Mutations in a minibinder against PhnH

A tyrosine on a helix of the target, with leucine and methionine side chains nearby, marks the site considered here. The target is PhnH, a protein of the phosphonate C-P lyase system from Sporomusaceae, and the binder is a helical minibinder of 78 residues. All structures and outcomes are computed, and real binding may differ from these predictions.

Target sequence: MMDLDMTHDIQRVYRKLLNCMSRPGLIENISSESQKVDITIDMSKHLLTILFTVLDGEVTFHLPALKDSELIKKINHLTYAKNAILQQADYIIVNKGATQSELLAAFGQAKVGTLMDPQNSATLILEVEAINGGQQLALSGPGIEHKNYVDVTGSFEWIGIRTEKNIEFPLGVDMMIVDETGNIICLPRTTQIVHQEVQ

Starting binder: MSLEDILEKIEEALEEAKEALEEGDFKKFRRAVKKVKRYALYFVTEVNGEPFDDAMKKLIERFNKTMDKLDELVDEVD

The two are predicted to dock like this:
């Protein structure tokens, strides 16, 4: 964090996240900013940079894979955000150390907002191996003129449980996805995903 | 909370940020800017679920102008 500019670099990352949320499937890259992170922490620099951007003292977070209070305390110290149980967390962080069953529990227990205040839903931040242009996933819905296409490579099977979680619009959860090289995409609850079989 | 209510909270937080910067209260400034950013993400996700009509176009234009003002304010910080 010593070289990371918490004002100007974080503003640039924020604009990239806002763009991705407005245009689902748009790939942005945050490595120009995240490479400036100089903090010894058991977490991806890219993921930590997203946390610097979205976490503050007004929101809560949960990491399903993490039982260690030391990392939780460090995130709280760095961002002022407070740890919460899965059902109450504003941000649920599923890093690459999580199991498939922890991911399923994260979607299953995530808060979805209310009809009066659908914005009180959780945002799920998912760490994956790679995000690339490609034809694996066909995306449609608001913010997409026809179809957007993206490849998401990783060990998690998340599309089915996401579809189930978001079945009763306006209730649901939104997603931010980050890979090992700092590529990001976002998937608002309104985005429809069709997994295309390639062979 | 309606999209107009969310946008009003964004505008209020931006004014808080401007006042904090004028006062030299950088901790308050950073907190206000984070509030703008959090509600702006809410706005963007909520607009995706709404019918697109002339009233919505005007709200989106107002939102975009407010976010441009945030960028300008952040650029004023050394």
């Amino acid at each position: 964090m010593m070289d990371l500019d918490m004002t100007h670099d974080i503003q640039r990352v924020y604009r990239k996240l806002l763009n991705c949320m407005s245009r689902p499937g748009l790939i942005e890259n945050i490595s120009s900013e995240s490479q400036k992170v100089d903090i010894t922490i058991d977490m991806s620099k890219h993921l930590l940079t997203i946390l610097f951007t979205v976490l503050d003292g007004e929101v809560t977070f949960h990491l399903p894979a993490l039982k260690d209070s030391e990392l939780i305390k460090k995130i709280n110290h760095l961002t002022y955000a407070k740890n919460a149980i899965l059902q109450q967390a504003d941000y649920i962080i599923v890093n690459k150390g999580a199991t498939q069953s922890e991911l399923l529990a994260a979607f299953g227990q995530a808060k979805v907002g209310t009809l009066m205040d659908p914005q009180n839903s959780a945002t799920l931040i998912l760490e994956v191996e790679a995000i690339n242009g490609g034809q694996q996933l066909a995306l449609s819905g608001p913010g997409i003129e026809h179809k957007n296409y993206v490849d998401v490579t990783g060990s998690f099977e998340w599309i089915g449980i996401r579809t189930e979680k978001n079945i009763e619009f306006p209730l649901g959860v939104d997603m931010m996805i980050v890979d090992e090289t700092g590529n990001i995409i976002c998937l608002p609850r309104t985005t429809q995903i069709v997994h295309q079989e390639v062979q | 909370m309606s999209l107009e209510d969310i946008l009003e909270k964004i505008e209020e937080a931006l004014e808080e940020a401007k006042e904090a910067l004028e006062e030299g209260d950088f901790k308050k400034f950073r907190r206000a800017v984070k509030k703008v950013k959090r509600y702006a993400l809410y706005f963007v996700t909520e607009v995706n679920g709404e019918p697109f009509d002339d009233a919505m176009k005007k709200l989106i234009e107002r939102f975009n102008k407010t976010m441009d003002k945030l960028d300008e304010l952040v650029d004023e910080v050394d």

The binder's second helix runs past target Y14, L18 and M21 toward the loops bearing Q119 and P142. Its third helix meets target H8, Q11 and R15. Each design mutates the incumbent, meaning the best binder so far, and is compared with it.

Design 1. With N48→H, predicted binding deteriorates relative to the incumbent. Binder N48, at the end of the second helix, rests against target P142. Histidine instead touches target T190 and hydrogen-bonds to it through the backbone. The whole binder shifts, and binder K34 loses its hydrogen bonds to the backbone of target F52 and L55, so the cost may be spread across the interface. N48 stays.

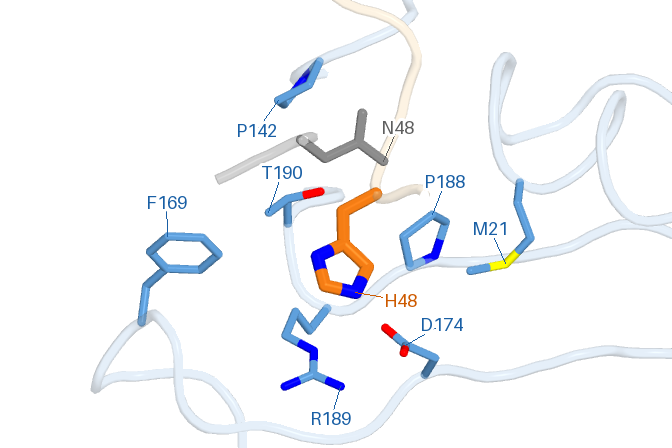
N48→H near target P142, P188 and T190, with the old side chain in gray, the new one in orange and target residues in blue. Dashes in these pictures mark polar contacts in a single prediction; the text counts only contacts that most of the models share.

Design 2. Under F26→Y, K34→R and L41→K, predicted affinity goes down sharply. All lie in the second helix, where position 26 makes no steady contact either way. R34 still touches target D56 but lacks the lysine's hydrogen bonds. L41 packs against target Y14 and L18, whereas K41 scarcely reaches the surface. A charge on this hydrophobic patch is a plausible liability, although its effect is not isolated. None is kept.

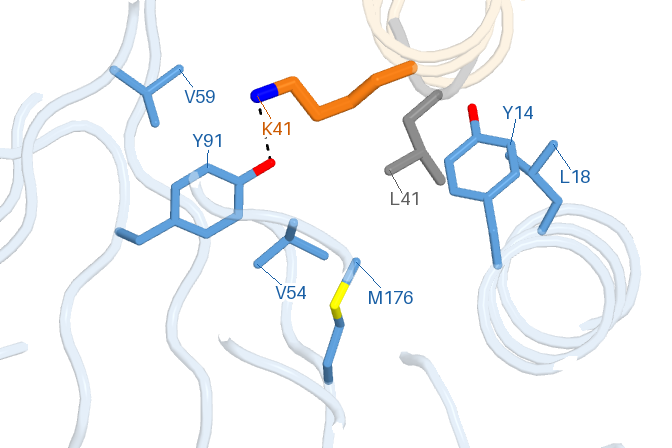
L41→K beside target Y14, L18 and Y91.

Design 3. The K37→Y variant is predicted to associate with the target more readily than the incumbent. Binder K37, in the second helix, hydrogen-bonds to target Q11 and contacts Y14. Tyrosine lies across target Q11, Y14 and L18, and binder A40 also comes against L18. Broader coverage of the target helix probably outweighs the loss of a salt bridge between binder D68 and target R15. Y37 is carried forward.

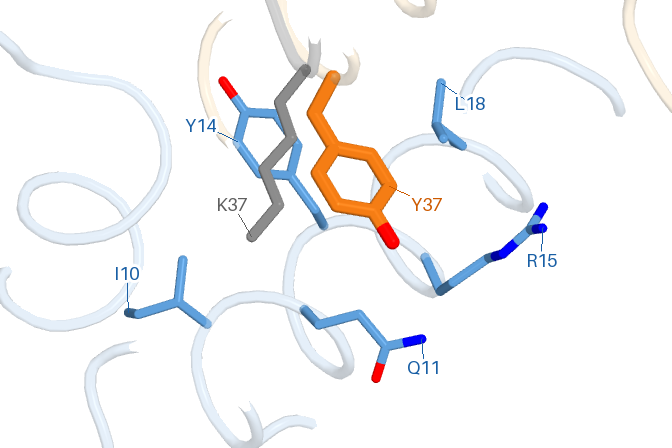
K37→Y beside target Q11, Y14 and L18.

Design 4. The V44→S variant is dropped, as it is predicted to bind worse. Valine, in the second helix, packs against target L18 and M21, which serine only grazes. The smaller, polar side chain presumably leaves these hydrophobic residues poorly covered.

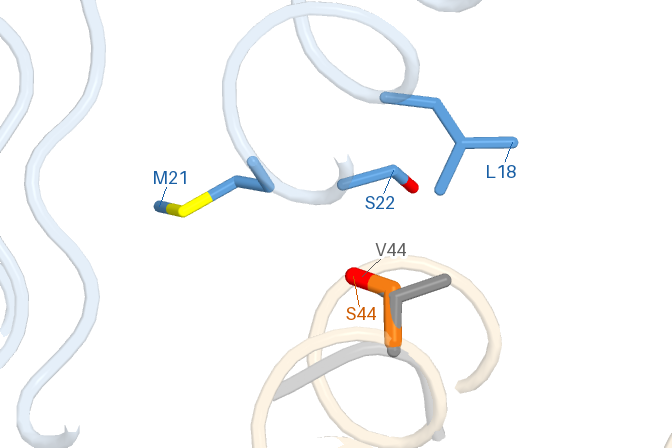
V44→S facing target L18, M21 and S22.

Design 5. Together, K34→R, Y37→K and E46→I render the binder less potent in the prediction. Arginine again trades the hydrogen bonds to target F52 and L55 for contact with D56. K37 recovers its bond to target Q11 but does not reach L18. Further along the helix, I46 touches target R189, where glutamate only brushed P118 and Q119. Undoing the gain of design 3 could account for the decline, and the incumbent stands.

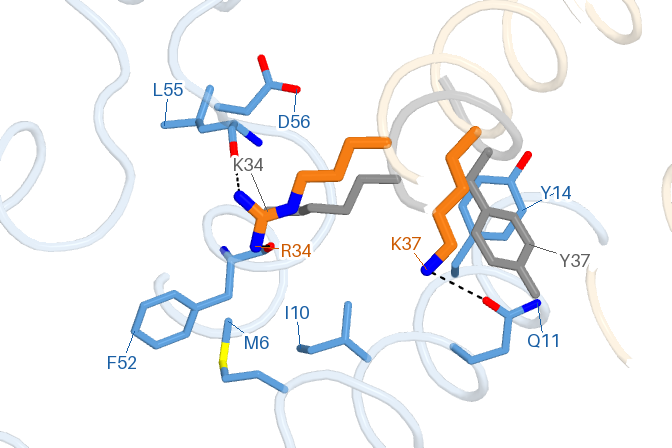
Y37→K and K34→R among target Q11, Y14, F52, L55 and D56.

Design 6. With K34→Y, predicted binding persists essentially unchanged. Tyrosine keeps the hydrogen bond to the backbone of target F52, loses that to L55, and packs against T53 and D56. The added packing may offset the lost bond, and a positive charge appears dispensable here. K34 is retained.

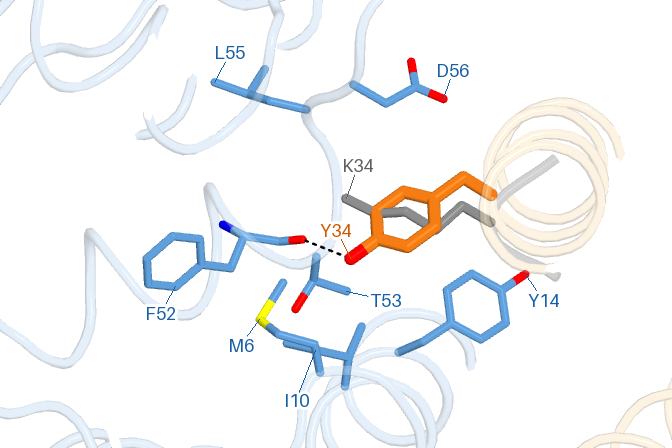
K34→Y beside target F52, T53, L55 and D56.

Design 7. Under A40→R, predicted affinity goes down. Binder A40 sits against target L18, but the much longer arginine makes almost no contact with it. A charged side chain may fit poorly beside this leucine, though the contacts offer little further explanation. A40 stays.

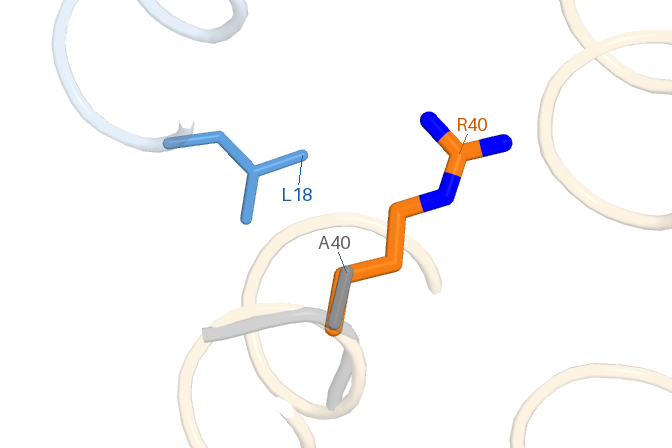
A40→R next to target L18.

Design 8. The variant with K34→F, Y37→F and D78→N is predicted to associate far less readily than the incumbent. F34 touches target D56 but cannot donate the hydrogen bonds that lysine or tyrosine makes. F37 keeps contact with target Y14 and loses Q11 and L18. The binder's terminal D78 only skims target H8, and asparagine finds no steady partner. The results suggest that polar tips matter at 34, 37 or both. None is kept.

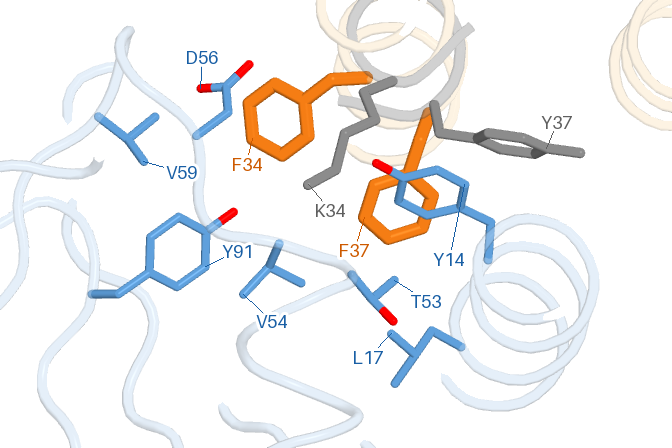
K34→F and Y37→F near target Y14, T53 and D56.

Design 9. The variant with L41→A, N48→K and V74→Q is predicted to bind worse and is set aside. Alanine gives up nearly all of the leucine's packing on target Y14 and L18. K48 keeps target P142 and adds S22 and G143. In the third helix, Q74 still touches target Q11 but loses a hydrogen bond from its backbone to H8. The gap at 41 is a likely cause, though the mutations cannot be separated.

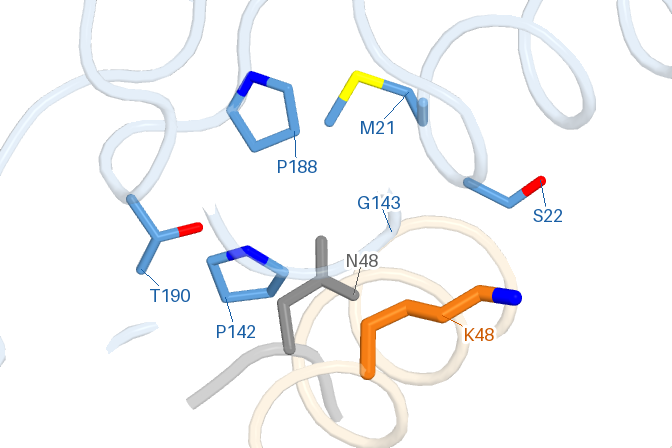
N48→K near target S22, P142 and G143.

Design 10. Y37→W, R38→D and D71→K render the binder far less potent in the prediction. Tryptophan keeps the tyrosine's partners and adds target R15. D38 hydrogen-bonds to target Y14, but puts a negative charge near D56, with which R38 forms a salt bridge. In the third helix, K71 forfeits the aspartate's salt bridge to target R15 and hydrogen bond to Q11. The charge reversals seem more probable causes than the larger ring, and the incumbent is retained.

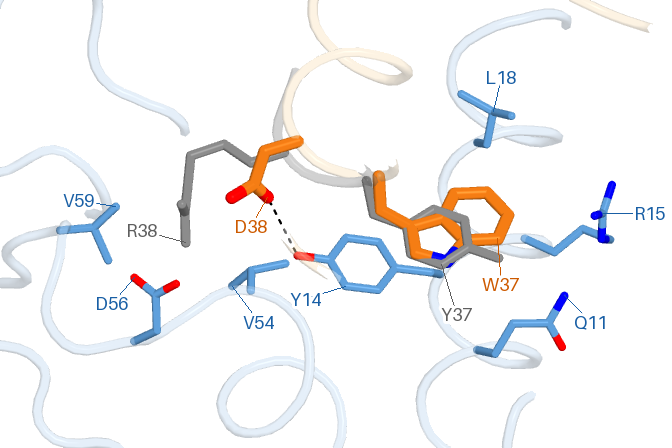
Y37→W and R38→D among target Q11, Y14, R15 and D56.

Design 11. With R30→F, D71→Y and V74→H, predicted binding remains about the same. In the second helix, F30 extends the arginine's contact with target M6 to T7 and I10. Y71 gives up the salt bridge to target R15, but packs along T7, H8 and Q11 and hydrogen-bonds to the T7 backbone. H74 moves from target H8 and Q11 to T7. New packing may balance the lost polar contacts. The mutations are not adopted.

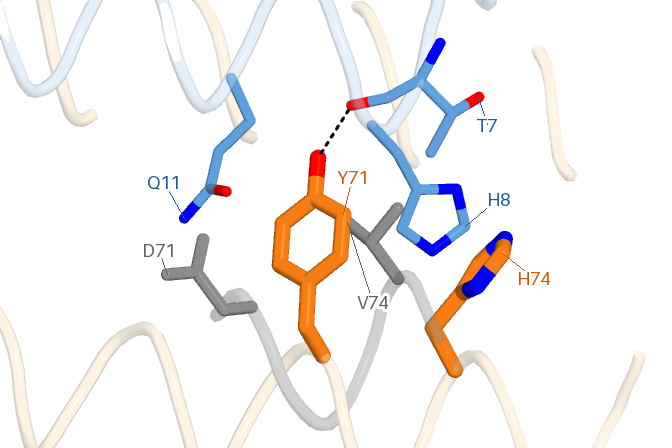
D71→Y and V74→H beside target T7, H8 and Q11, with the old binder laid onto the new pose.

Design 12. Under N48→L, predicted affinity goes up. Leucine preserves the contact with target P142 and adds P188, with no notable change elsewhere. Proline rings offer nonpolar surface, which plausibly suits leucine better than asparagine or the histidine of design 1. L48 joins Y37 in the incumbent.

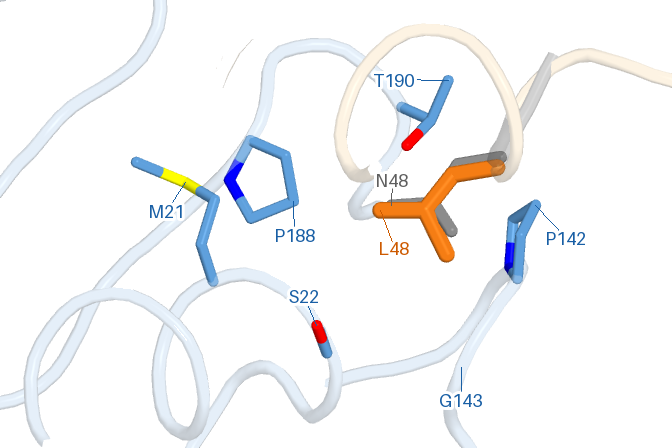
N48→L beside target P142 and P188.

Design 13. The R38→Y variant is predicted to associate far less readily than the incumbent. Binder R38 now forms salt bridges with target D56 and E58. Tyrosine loses them and only grazes target V59, Y91 and Q119. This single mutation supports what design 10 suggests, that the acidic loop favors a positive partner. R38 stays.

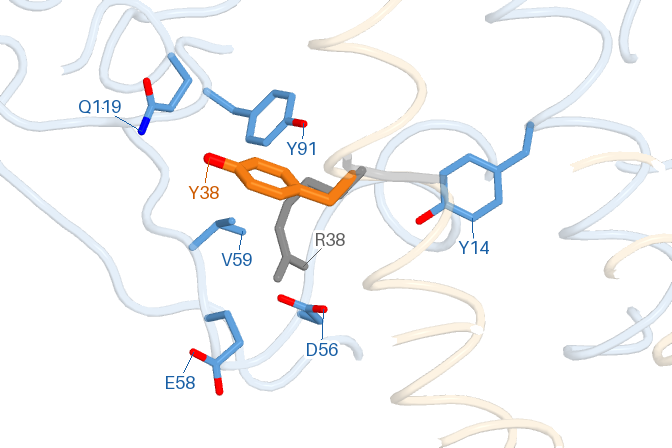
R38→Y near target D56, E58, V59 and Y91.

Design 14. The L41→F variant brings neither gain nor loss in predicted binding. In the incumbent, leucine packs against target Y14, L18, M21 and M176, and phenylalanine keeps all but L18. Considered with the lysine and alanine variants, this suggests a need for hydrophobic bulk, with some freedom of shape. L41 is retained.

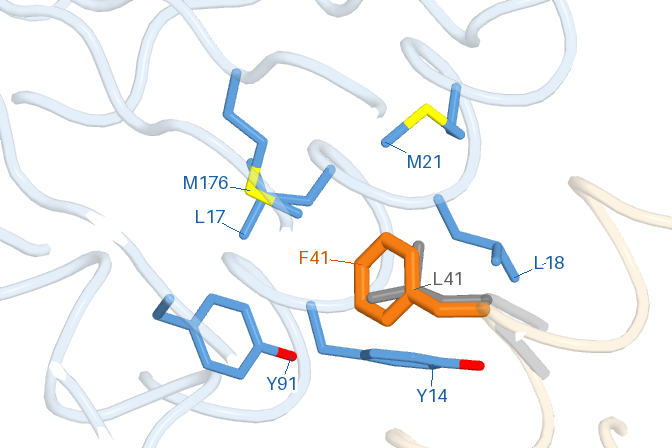
L41→F among target Y14, L18, M21 and M176.

Design 15. Y42→K, E46→I and M67→Q render the binder more potent in the prediction. Y42, in the second helix, simply rests on target Q119. Lysine keeps that contact, hydrogen-bonds to target S121 and T123, and forms a salt bridge with D174, despite the like charge of R189 nearby. I46 packs against target P118 and Q119, where glutamate hardly touches. In the third helix, Q67 trades the methionine's packing on target R15 for contact with L18 and a hydrogen bond to Y14. The lysine's polar network is an attractive explanation, but no variant isolates it. All three are carried forward.

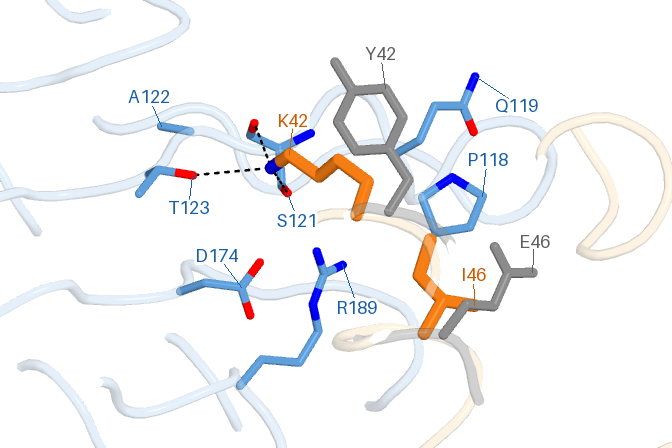
Y42→K and E46→I among target P118, Q119, S121, T123, D174 and R189.

Design 15 is the best overall, combining K37→Y, Y42→K, E46→I, N48→L and M67→Q. It is predicted to bind far better than the starting binder, and its interface is modelled with confidence.

Final binder: MSLEDILEKIEEALEEAKEALEEGDFKKFRRAVKKVYRYALKFVTIVLGEPFDDAMKKLIERFNKTQDKLDELVDEVD

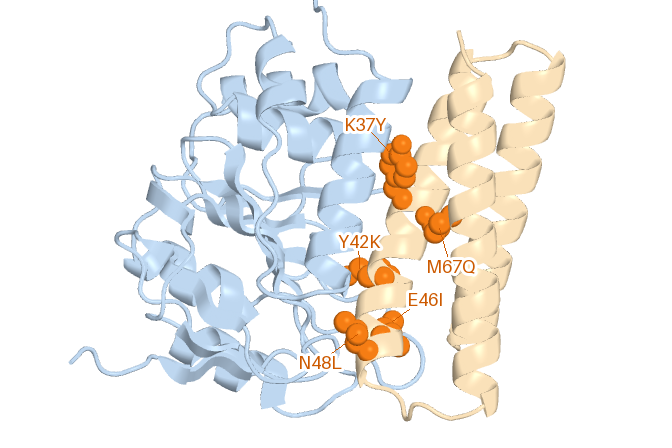
The final complex, with the target in pale blue, the binder in pale orange and side chains that differ from the start as orange spheres.

The predictions favor a binder whose second helix covers the hydrophobic stretch around target Y14, L18 and M21. They prefer tyrosine at binder position 37, a small residue at 40, leucine or phenylalanine at 41 and a nonpolar residue such as valine at 44, with leucine at 48 against target P142 and P188. Around this core, they favor arginine at 38 facing target D56 and E58, and lysine or tyrosine at 34 to bond with the target backbone at F52. Binder K42, I46 and Q67 are supported as a group. Aspartate at 71 complements target R15, although a design with tyrosine there fares comparably.

The changes disfavored alone are arginine at 40, serine at 44, histidine at 48 and, most strongly, tyrosine at 38. On the weaker evidence of combined mutations, the predictions also argue against a small or charged residue at 41, phenylalanine at both 34 and 37, and reversed charges at 38 and 71.